# Fitting a nanobody to a mixed polar and nonpolar surface

A surface that places carboxylates beside hydrophobic side chains poses a chemical problem: a binder must cover the nonpolar groups without stripping water from charges that it cannot pair. Such a site, formed from strand and helix, lies on the STAS/SEC14 domain-containing protein from Thermonema. All structures and outcomes described here were computed, not measured, with each design judged at its predicted interface.

Target sequence: MSAEILLNSDVARIEYLPQDSFLKLTLIGNLDKEDYQSTWNFLLDCITEKQPKKILVDQRPMTKASIESRAWLLVKWLPKFKSKVTHPTKVAVLFSKSLAVKIGGEFLVNAASKEVETAQLQVFQDENEAIHWLQE

Starting nanobody (VHH) sequence: EVQLQESGGGLVQAGGSLRLSCAASGSSISNRLVGWYRQAPGKQREVVAVISSLDRIHYVDSVKGRFTISRDNAKNTVYLQMNSLKPEDTAVYYCNVSAPGPGKPSEWGKGTLVTVSS

Co-folded model of the target and the binder:
């Protein structure tokens, strides 16, 4: 069964592989506040409706997201994610080598790990390592 | 199970409009992710527009501002209004409805051909 593409824009792509219960978000380039929030909210709808056991968030192609956007993710988005995750779920996050994105992203994942007990969240720089961990 | 029937395709000149319909039967689509996809000759099927159960909508960049997806839950039907059509929009258009629960594939319609002449 081939991937179901749920979103494909110049700043984001969401793909779902039903056989693997696997949902992938890819963030691309410079996301302004509107693109960031709409993308993450649409991801939440996909998570709710597909109920994936494995989620990969690939932020390596992303070059910029504001401090305000990352704060919004933690304060507004994460509580909604927590309420929608009803079964054990693994979330792998791939960070770009951009220093500003890496530092902010690692802080967010650590905070989210403490908040969402039904999900295991882990940071990676290598996609193969992330995929291997999701399959464990 | 849901059965999907697309209609509204046809031949239209560039700059024209068409409205595609996807009528669903067998079960309600009101709580489902629904989308329109298209496949041009020799190309892979690509997403055109998706609407979530909360009516959040995403369009591929090439159709933003020209195409509008909507649903009518009372008629169990999804629409794609296609304006300012271009020859590049020529494709077979497919309706897709998500299946609930993990590991279940979406359900697809049989497709309707849209041909845009220059």
């Amino acid at each position: 069964m081939s991937a179901e593409i749920l979103l494909n824009s110049d700043v984001a792509r969401i793909e779902y592989l039903p056989q693997d219960s696997f949902l992938k978000l890819t963030l691309i380039g410079n996301l302004d506040k509107e693109d960031y929030q709409s993308t993450w909210n649409f991801l939440l709808d996909c998570i709710t409706e597909k109920q994936p056991k494995k989620i990969l968030v690939d932020q390596r192609p992303m070059t910029k997201a504001s401090i305000e956007s990352r704060a919004w993710l933690l304060v507004k988005w994460l509580p909604k994610f927590k309420s929608k995750v009803t079964h054990p779920t693994k979330v792998a996050v791939l960070f770009s080598k951009s220093l500003a994105v890496k530092i902010g992203g690692e802080f967010l994942v650590n905070a989210a790990s403490k908040e969402v007990e039904t999900a295991q969240l882990q940071v990676f720089q290598d996609e193969n390592e992330a995929i291997h961990w999701l399959q464990e | 199970e849901v059965q999907l029937q697309e209609s509204g395709g046809g031949l239209v000149q560039a700059g024209g409009s068409l409205r595609l319909s996807c009528a669903a039967s067998g079960s309600s689509i009101s709580n489902r992710l629904v989308g329109w996809y298209r496949q041009a000759p020799g190309k892979q099927r690509e997403v055109v527009a998706v609407i979530s159960s909360l009516d959040r909508i995403h369009y591929v960049d090439s159709v933003k501002g020209r195409f509008t997806i909507s649903r009518d839950n009372a008629k169990n039907t999804v629409y794609l209004q296609m304006n300012s059509l271009k020859p590049e929009d020529t494709a077979v258009y497919y309706c897709n409805v998500s299946a609930p629960g993990p590991g279940k594939p979406s359900e697809w319609g049989k497709g309707t051909l849209v041909t845009v002449s220059s």

Numbering is sequential along each chain and follows no antibody scheme. In the starting model, the binder's CDR2 loop lay against the target helix bearing Phe42, Asp45 and Glu49, while framework residues and CDR3 met the target's N-terminal region. Each variant was built on the best design so far.

## 1. Arg56Glu

The Arg56Glu variant was predicted to engage the target far less strongly than the starting design. Arg56, in CDR2, had packed against target Asn41, Phe42 and Asp45 and formed a salt bridge with Asp45. With glutamate, no reliable complex emerged, plausibly because a charge pair had given way to repulsion. The arginine was retained.

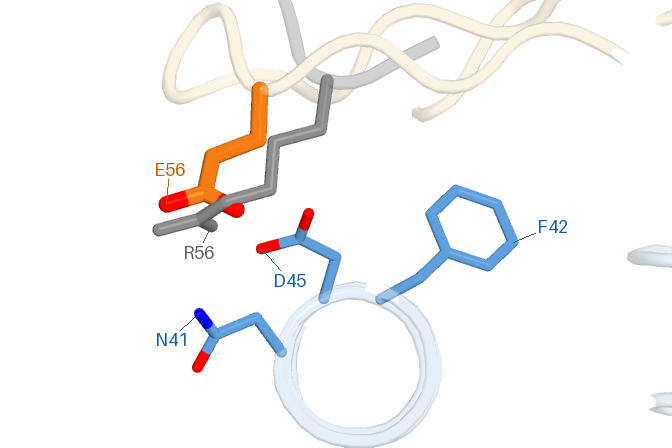
Arg56Glu beside target Asn41, Phe42 and Asp45, with the old side chain gray, the new one orange and target residues blue. In every panel, a dashed line is a polar contact in that particular model; the description keeps to bonds found in a majority of the models.

## 2. Arg56Thr

Arg56Thr appeared to hurt predicted binding severely and was discarded. The binder's placement again became uncertain. Since threonine is neutral, repulsion could not be the whole explanation; losing arginine's reach and positive charge was probably enough.

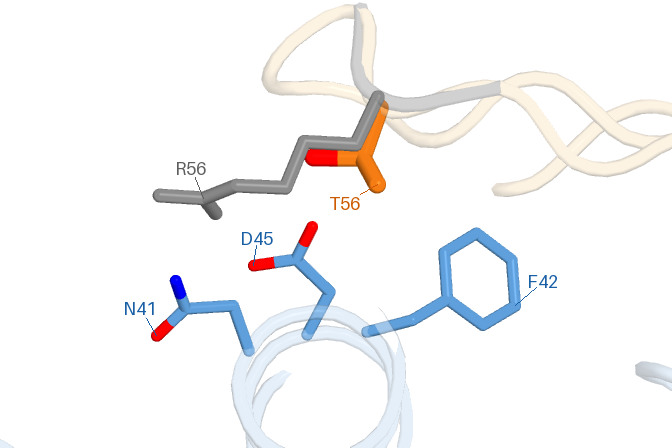
Arg56Thr, overlaid on the earlier pose, with target Asn41, Phe42 and Asp45.

## 3. Ser53Arg

Modeling suggested that Ser53Arg greatly loosened binding. Ser53 of CDR2 had hydrogen-bonded to target Glu49 through both backbone and side chain. Although arginine might seem a natural partner for glutamate, it gave no dependable pose, perhaps because its long, charged side chain could not be accommodated there. The starting design stood.

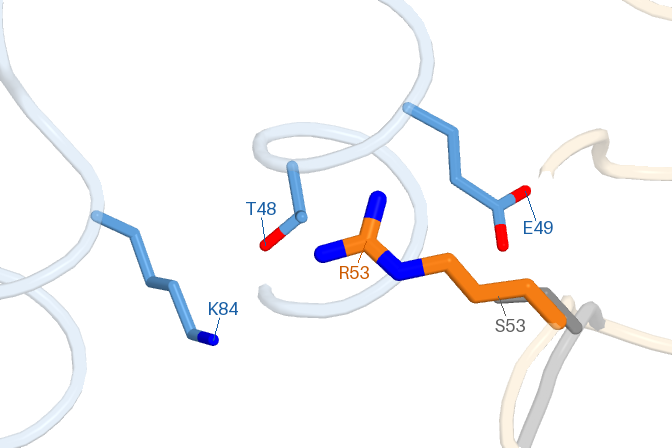
Ser53Arg near target Thr48, Glu49 and Lys84.

## 4. Ser52Leu and Pro102Asn

Ser52Leu and Pro102Asn were evaluated together and sharply reduced predicted binding. Ser52 in CDR2 had packed against and hydrogen-bonded to target Asp45, and Pro102 in CDR3 had rested on target Gln51. Leucine lacks a hydroxyl, and asparagine frees a backbone that proline restrains. Either could explain the absence of a credible complex, and neither was kept.

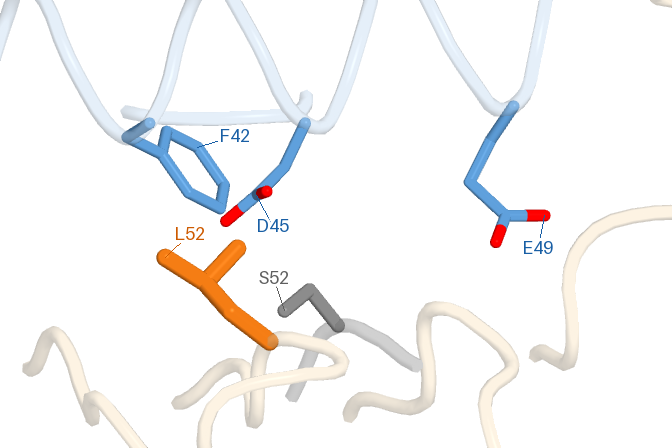
Ser52Leu with target Phe42, Asp45 and Glu49.

## 5. Ser98Trp

With Ser98Trp, the binder ranked above the starting design in predicted binding. Ser98 of CDR3 had only grazed target Glu49 and Lys50, whereas tryptophan packed against both and reached target Leu6 and Tyr16. The indole probably helped by filling underused space.

Elsewhere, binder Leu54 gained packing on target Asp45, and the backbone of binder Ala99 bonded to target Lys50. Binder Leu33 lost its packing on target Glu49, while hydrogen bonds from binder Ser53 to Glu49 and from binder Ser106 to Lys50 disappeared. This variant became the best design so far.

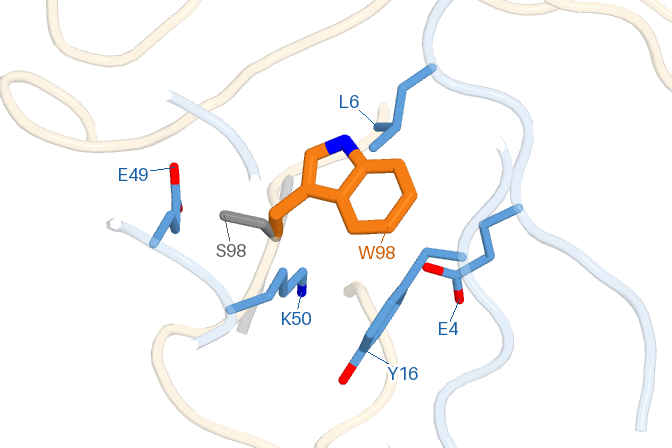
Ser98Trp among target Glu4, Leu6, Tyr16, Glu49 and Lys50.

## 6. Ser53Leu and Leu54Glu

The variant carrying Ser53Leu and Leu54Glu was predicted to engage the target more strongly than the best design so far. In CDR2, Ser53 had by then scarcely touched target Glu49, but leucine packed against target Asp45. Glu54 preserved the packing that Leu54 had made on Asp45, despite their like charges, and Arg32 in CDR1 gained a salt bridge with Glu49. The added packing and charge pair may explain the gain, although neither substitution could be credited alone. Both were carried forward.

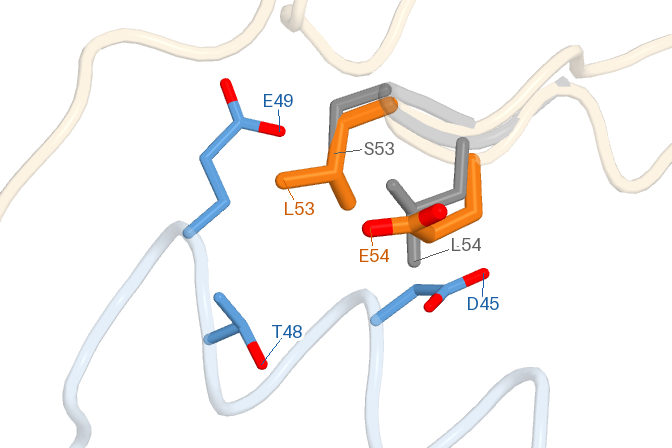
Ser53Leu and Leu54Glu beside target Asp45, Thr48 and Glu49.

## 7. Pro102Tyr, Lys104Tyr and Ser106Tyr

Together, Pro102Tyr, Lys104Tyr and Ser106Tyr seemed to damage predicted binding badly. In CDR3, Pro102 had packed on target Gln51, the Lys104 backbone had bonded to target Lys50, and Ser106 had bonded to target Glu4 through backbone and side chain. No trustworthy pose remained. The bulky rings may have reshaped the loop, and all were dropped.

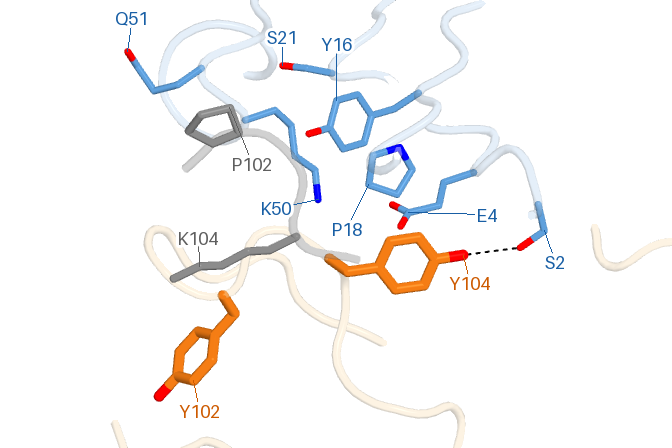
Lys104Tyr and Pro102Tyr near target Glu4, Tyr16, Pro18, Lys50 and Gln51.

## 8. His58Tyr

The modeled complex suggested that His58Tyr loosened binding relative to the best design so far. His58 of CDR2 had packed on target Leu7, Asn8 and Phe42 and hydrogen-bonded to the Asn8 backbone. Tyrosine preserved all but the Phe42 contact. Binder Ser52 gained packing on Phe42, but binder Val50 lost target Leu6 and binder Pro102 lost target Gln51. The larger ring probably shifted the fit, and histidine was retained.

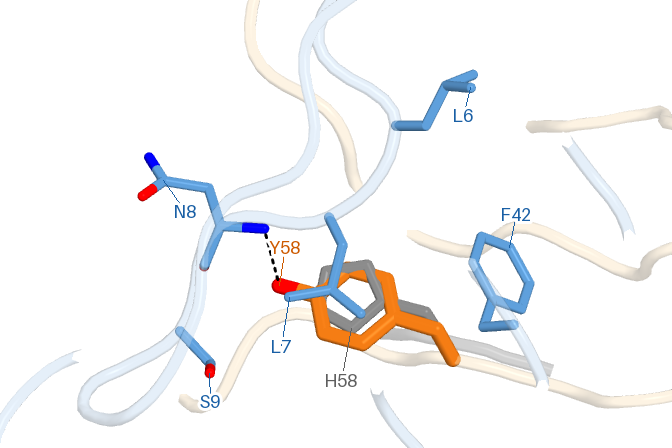
His58Tyr with target Leu6, Leu7, Asn8, Ser9 and Phe42.

## 9. Arg32Ala and Ala99Thr

Arg32Ala combined with Ala99Thr was computed to hurt binding greatly, and the pair was rejected. Alanine could not supply the salt bridge from CDR1 to target Glu49, while branched threonine may have disturbed the CDR3 backbone bond to target Lys50. No reliable complex was found, and the two effects could not be separated.

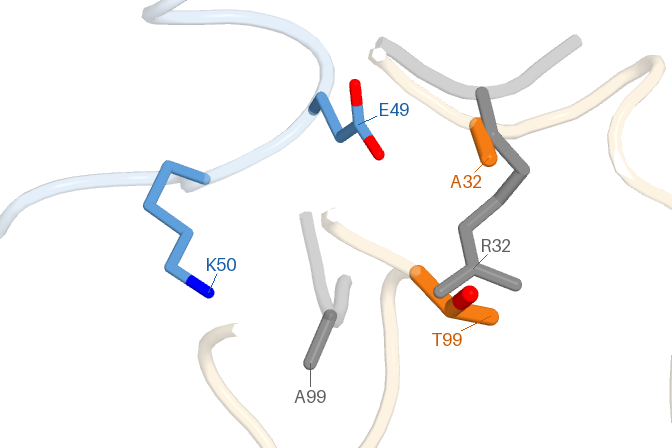
Ala99Thr and Arg32Ala, overlaid on the earlier pose, with target Glu49 and Lys50.

## 10. Leu33Ile

With Leu33Ile, the binder fell far below the best design so far in predicted binding. Leu33 of CDR1 had packed on target Leu6 and Cys46 and made a backbone hydrogen bond to target Glu49. Isoleucine merely packed on Glu49. The binder also lost the Arg32 salt bridge and the packing of Val50 on Leu6 and of Ser52 on Asp45.

New packing by binder Val47, Ser52 and Leu53, on target Leu7, Phe42 and Glu49 respectively, did not compensate. Because the two residues are isomers, shape was the likely cause: isoleucine branches closer to the backbone. Leucine stayed.

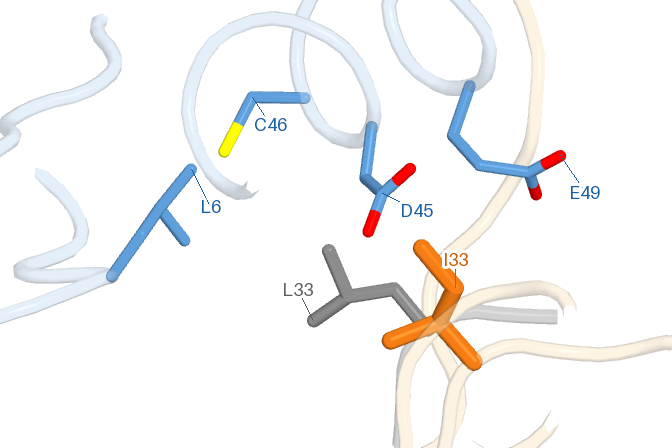
Leu33Ile with target Leu6, Asp45, Cys46 and Glu49.

## 11. Arg56Ser

The Arg56Ser variant was predicted to engage the target much less strongly than the best design so far, and was set aside. As with glutamate and threonine, no convincing pose emerged. Even with the added contacts elsewhere, the binder apparently still depended on arginine's salt bridge to target Asp45 and its packing along the helix.

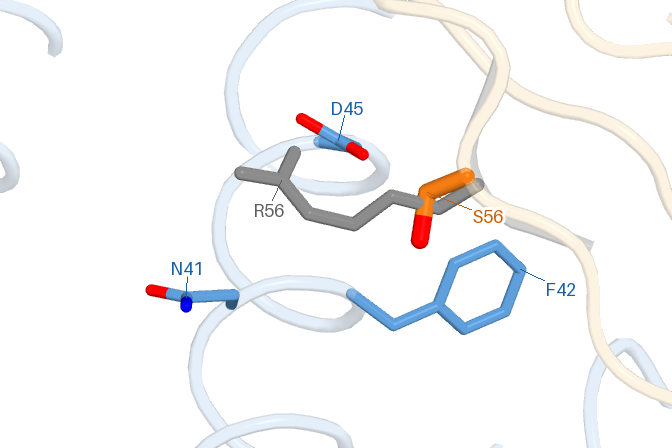
Arg56Ser beside target Asn41, Phe42 and Asp45.

## 12. Glu54Asp

Glu54Asp appeared to weaken predicted binding drastically. Glu54 had packed on target Asp45, and its shorter relative gave no dependable complex. The contacts did not explain so large an effect. Possibly glutamate could turn its charge away from Asp45 while aspartate could not, a problem that the original leucine never faced. Glutamate was kept.

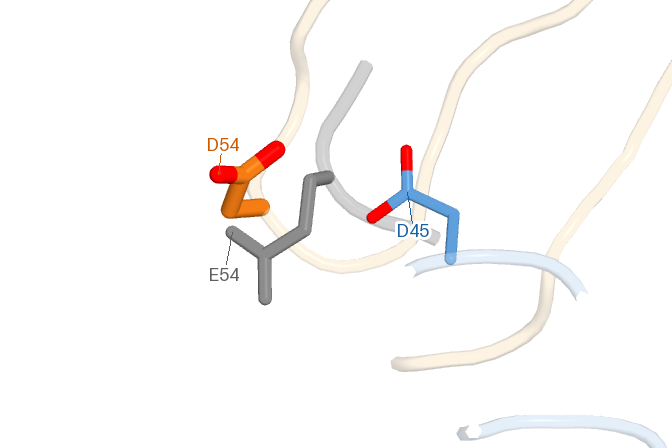
Glu54Asp next to target Asp45.

## 13. His58Arg, Gly103Val and Ser106Asp

Modeling indicated that His58Arg, Gly103Val and Ser106Asp together greatly loosened binding, leaving the pose unresolved. Arginine replaced the ring that had packed on target Leu7, Asn8 and Phe42. In CDR3, valine restricted a glycine backbone that had bonded to target Tyr16, and aspartate put a negative charge where serine had bonded to target Glu4. Any of these could have been responsible, and none was retained.

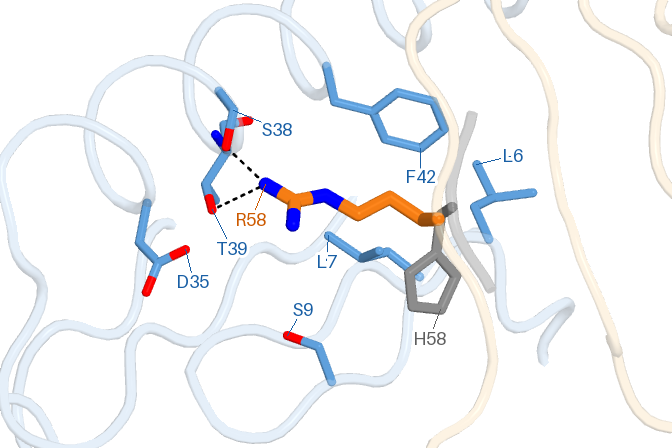
His58Arg near target Leu6, Leu7, Ser9 and Phe42.

## 14. Val50Tyr

Val50Tyr was evaluated alone and severely hurt predicted binding. Val50 in CDR2 had packed against target Leu6 and Phe42, where strand meets helix. Tyrosine yielded no credible complex, suggesting that a broad, rigid ring with a polar tip did not fit this nonpolar space. It was not adopted.

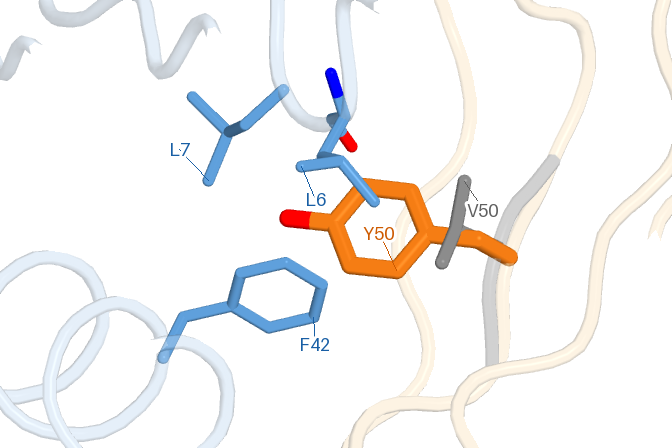
Val50Tyr, overlaid on the earlier pose, with target Leu6, Leu7 and Phe42.

## 15. Val50Met, Trp98Ser and Ala99Ser

With Val50Met, Trp98Ser and Ala99Ser, the binder ranked above the best design so far in predicted binding. Flexible, nonpolar methionine kept valine's contacts with target Leu6 and Phe42. Restoring Ser98 gave up tryptophan's packing on target Leu6, Tyr16, Cys46, Glu49 and Lys50, but preserved a hydrogen bond to target Glu4 and added one to Lys50.

Ser99 kept the backbone bond to Lys50, added another to Glu4 and packed on target Pro18. Binder Asp61 gained a hydrogen bond to the target Asp10 backbone, while binder Lys104 lost its backbone bond to Lys50. A polar network may thus have replaced the benefit of bulk, though no single substitution was isolated. All three were carried forward.

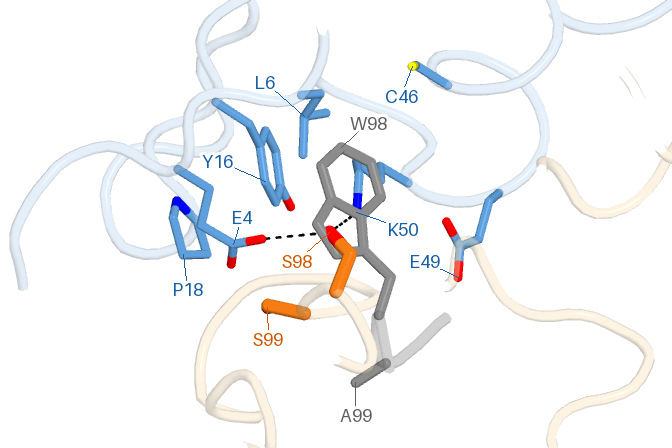
Trp98Ser and Ala99Ser among target Glu4, Leu6, Tyr16, Pro18, Glu49 and Lys50.

## 16. Ser52Lys and Ser98Gln

The variant with Ser52Lys and Ser98Gln was predicted to engage the target far less strongly than the best design so far. Ser52 had hydrogen-bonded to target Asp45, and Ser98 to target Glu4 and Lys50. Longer side chains may have missed this geometry, even though lysine complements aspartate in charge. No reliable pose emerged, and both serines were retained.

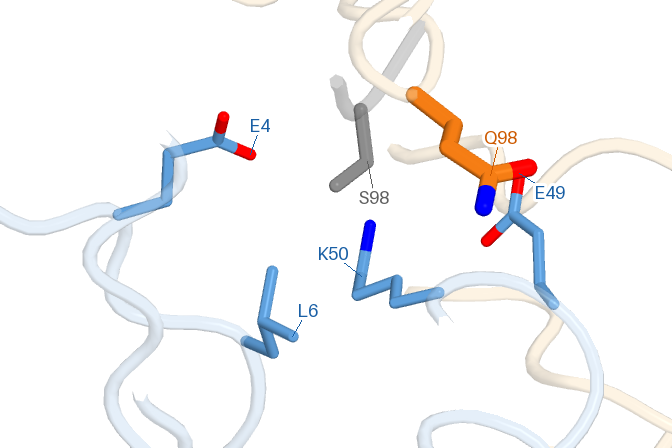
Ser98Gln, overlaid on the earlier pose, with target Glu4, Leu6, Glu49 and Lys50.

## The resulting design

Variant 15 was the best overall, with a confidently modeled interface and far better predicted binding than the start. Its net substitutions were Val50Met, Ser53Leu, Leu54Glu and Ala99Ser.

Final sequence: EVQLQESGGGLVQAGGSLRLSCAASGSSISNRLVGWYRQAPGKQREVVAMISLEDRIHYVDSVKGRFTISRDNAKNTVYLQMNSLKPEDTAVYYCNVSSPGPGKPSEWGKGTLVTVSS

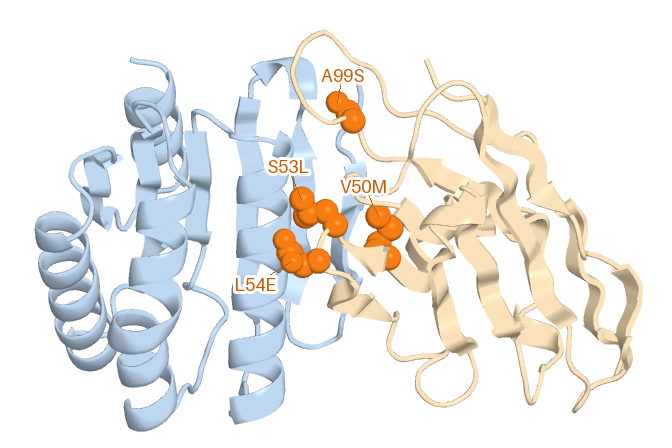
The whole final complex, with the target pale blue, the binder pale orange and side chains that differ from the start as orange spheres.

## What the predictions favored

On the target's acidic helix, the predictions favored binder Arg56 paired with Asp45, as every replacement fared much worse. The best design also paired Arg32 with target Glu49 and set Ser52, Leu53 and Glu54 against Asp45, although the evidence for Arg32, Ser52 and Leu53 came from combined substitutions.

Around target Leu6, Leu7 and Phe42, the preferred binder residues were leucine at 33, methionine or valine at 50, and histidine at 58. Near target Glu4 and Lys50, serines at binder positions 98 and 99 served in the best combination, while tryptophan at 98 had helped in an earlier setting.

The predictions argued against tyrosine at binder positions 50 and 58, arginine at 53 and, less specifically, larger residues at 52 or several aromatic additions to CDR3. Even conservative exchanges, isoleucine at 33 and aspartate at 54, were strongly disfavored. This site appeared to require the right side-chain shape as well as the right charge.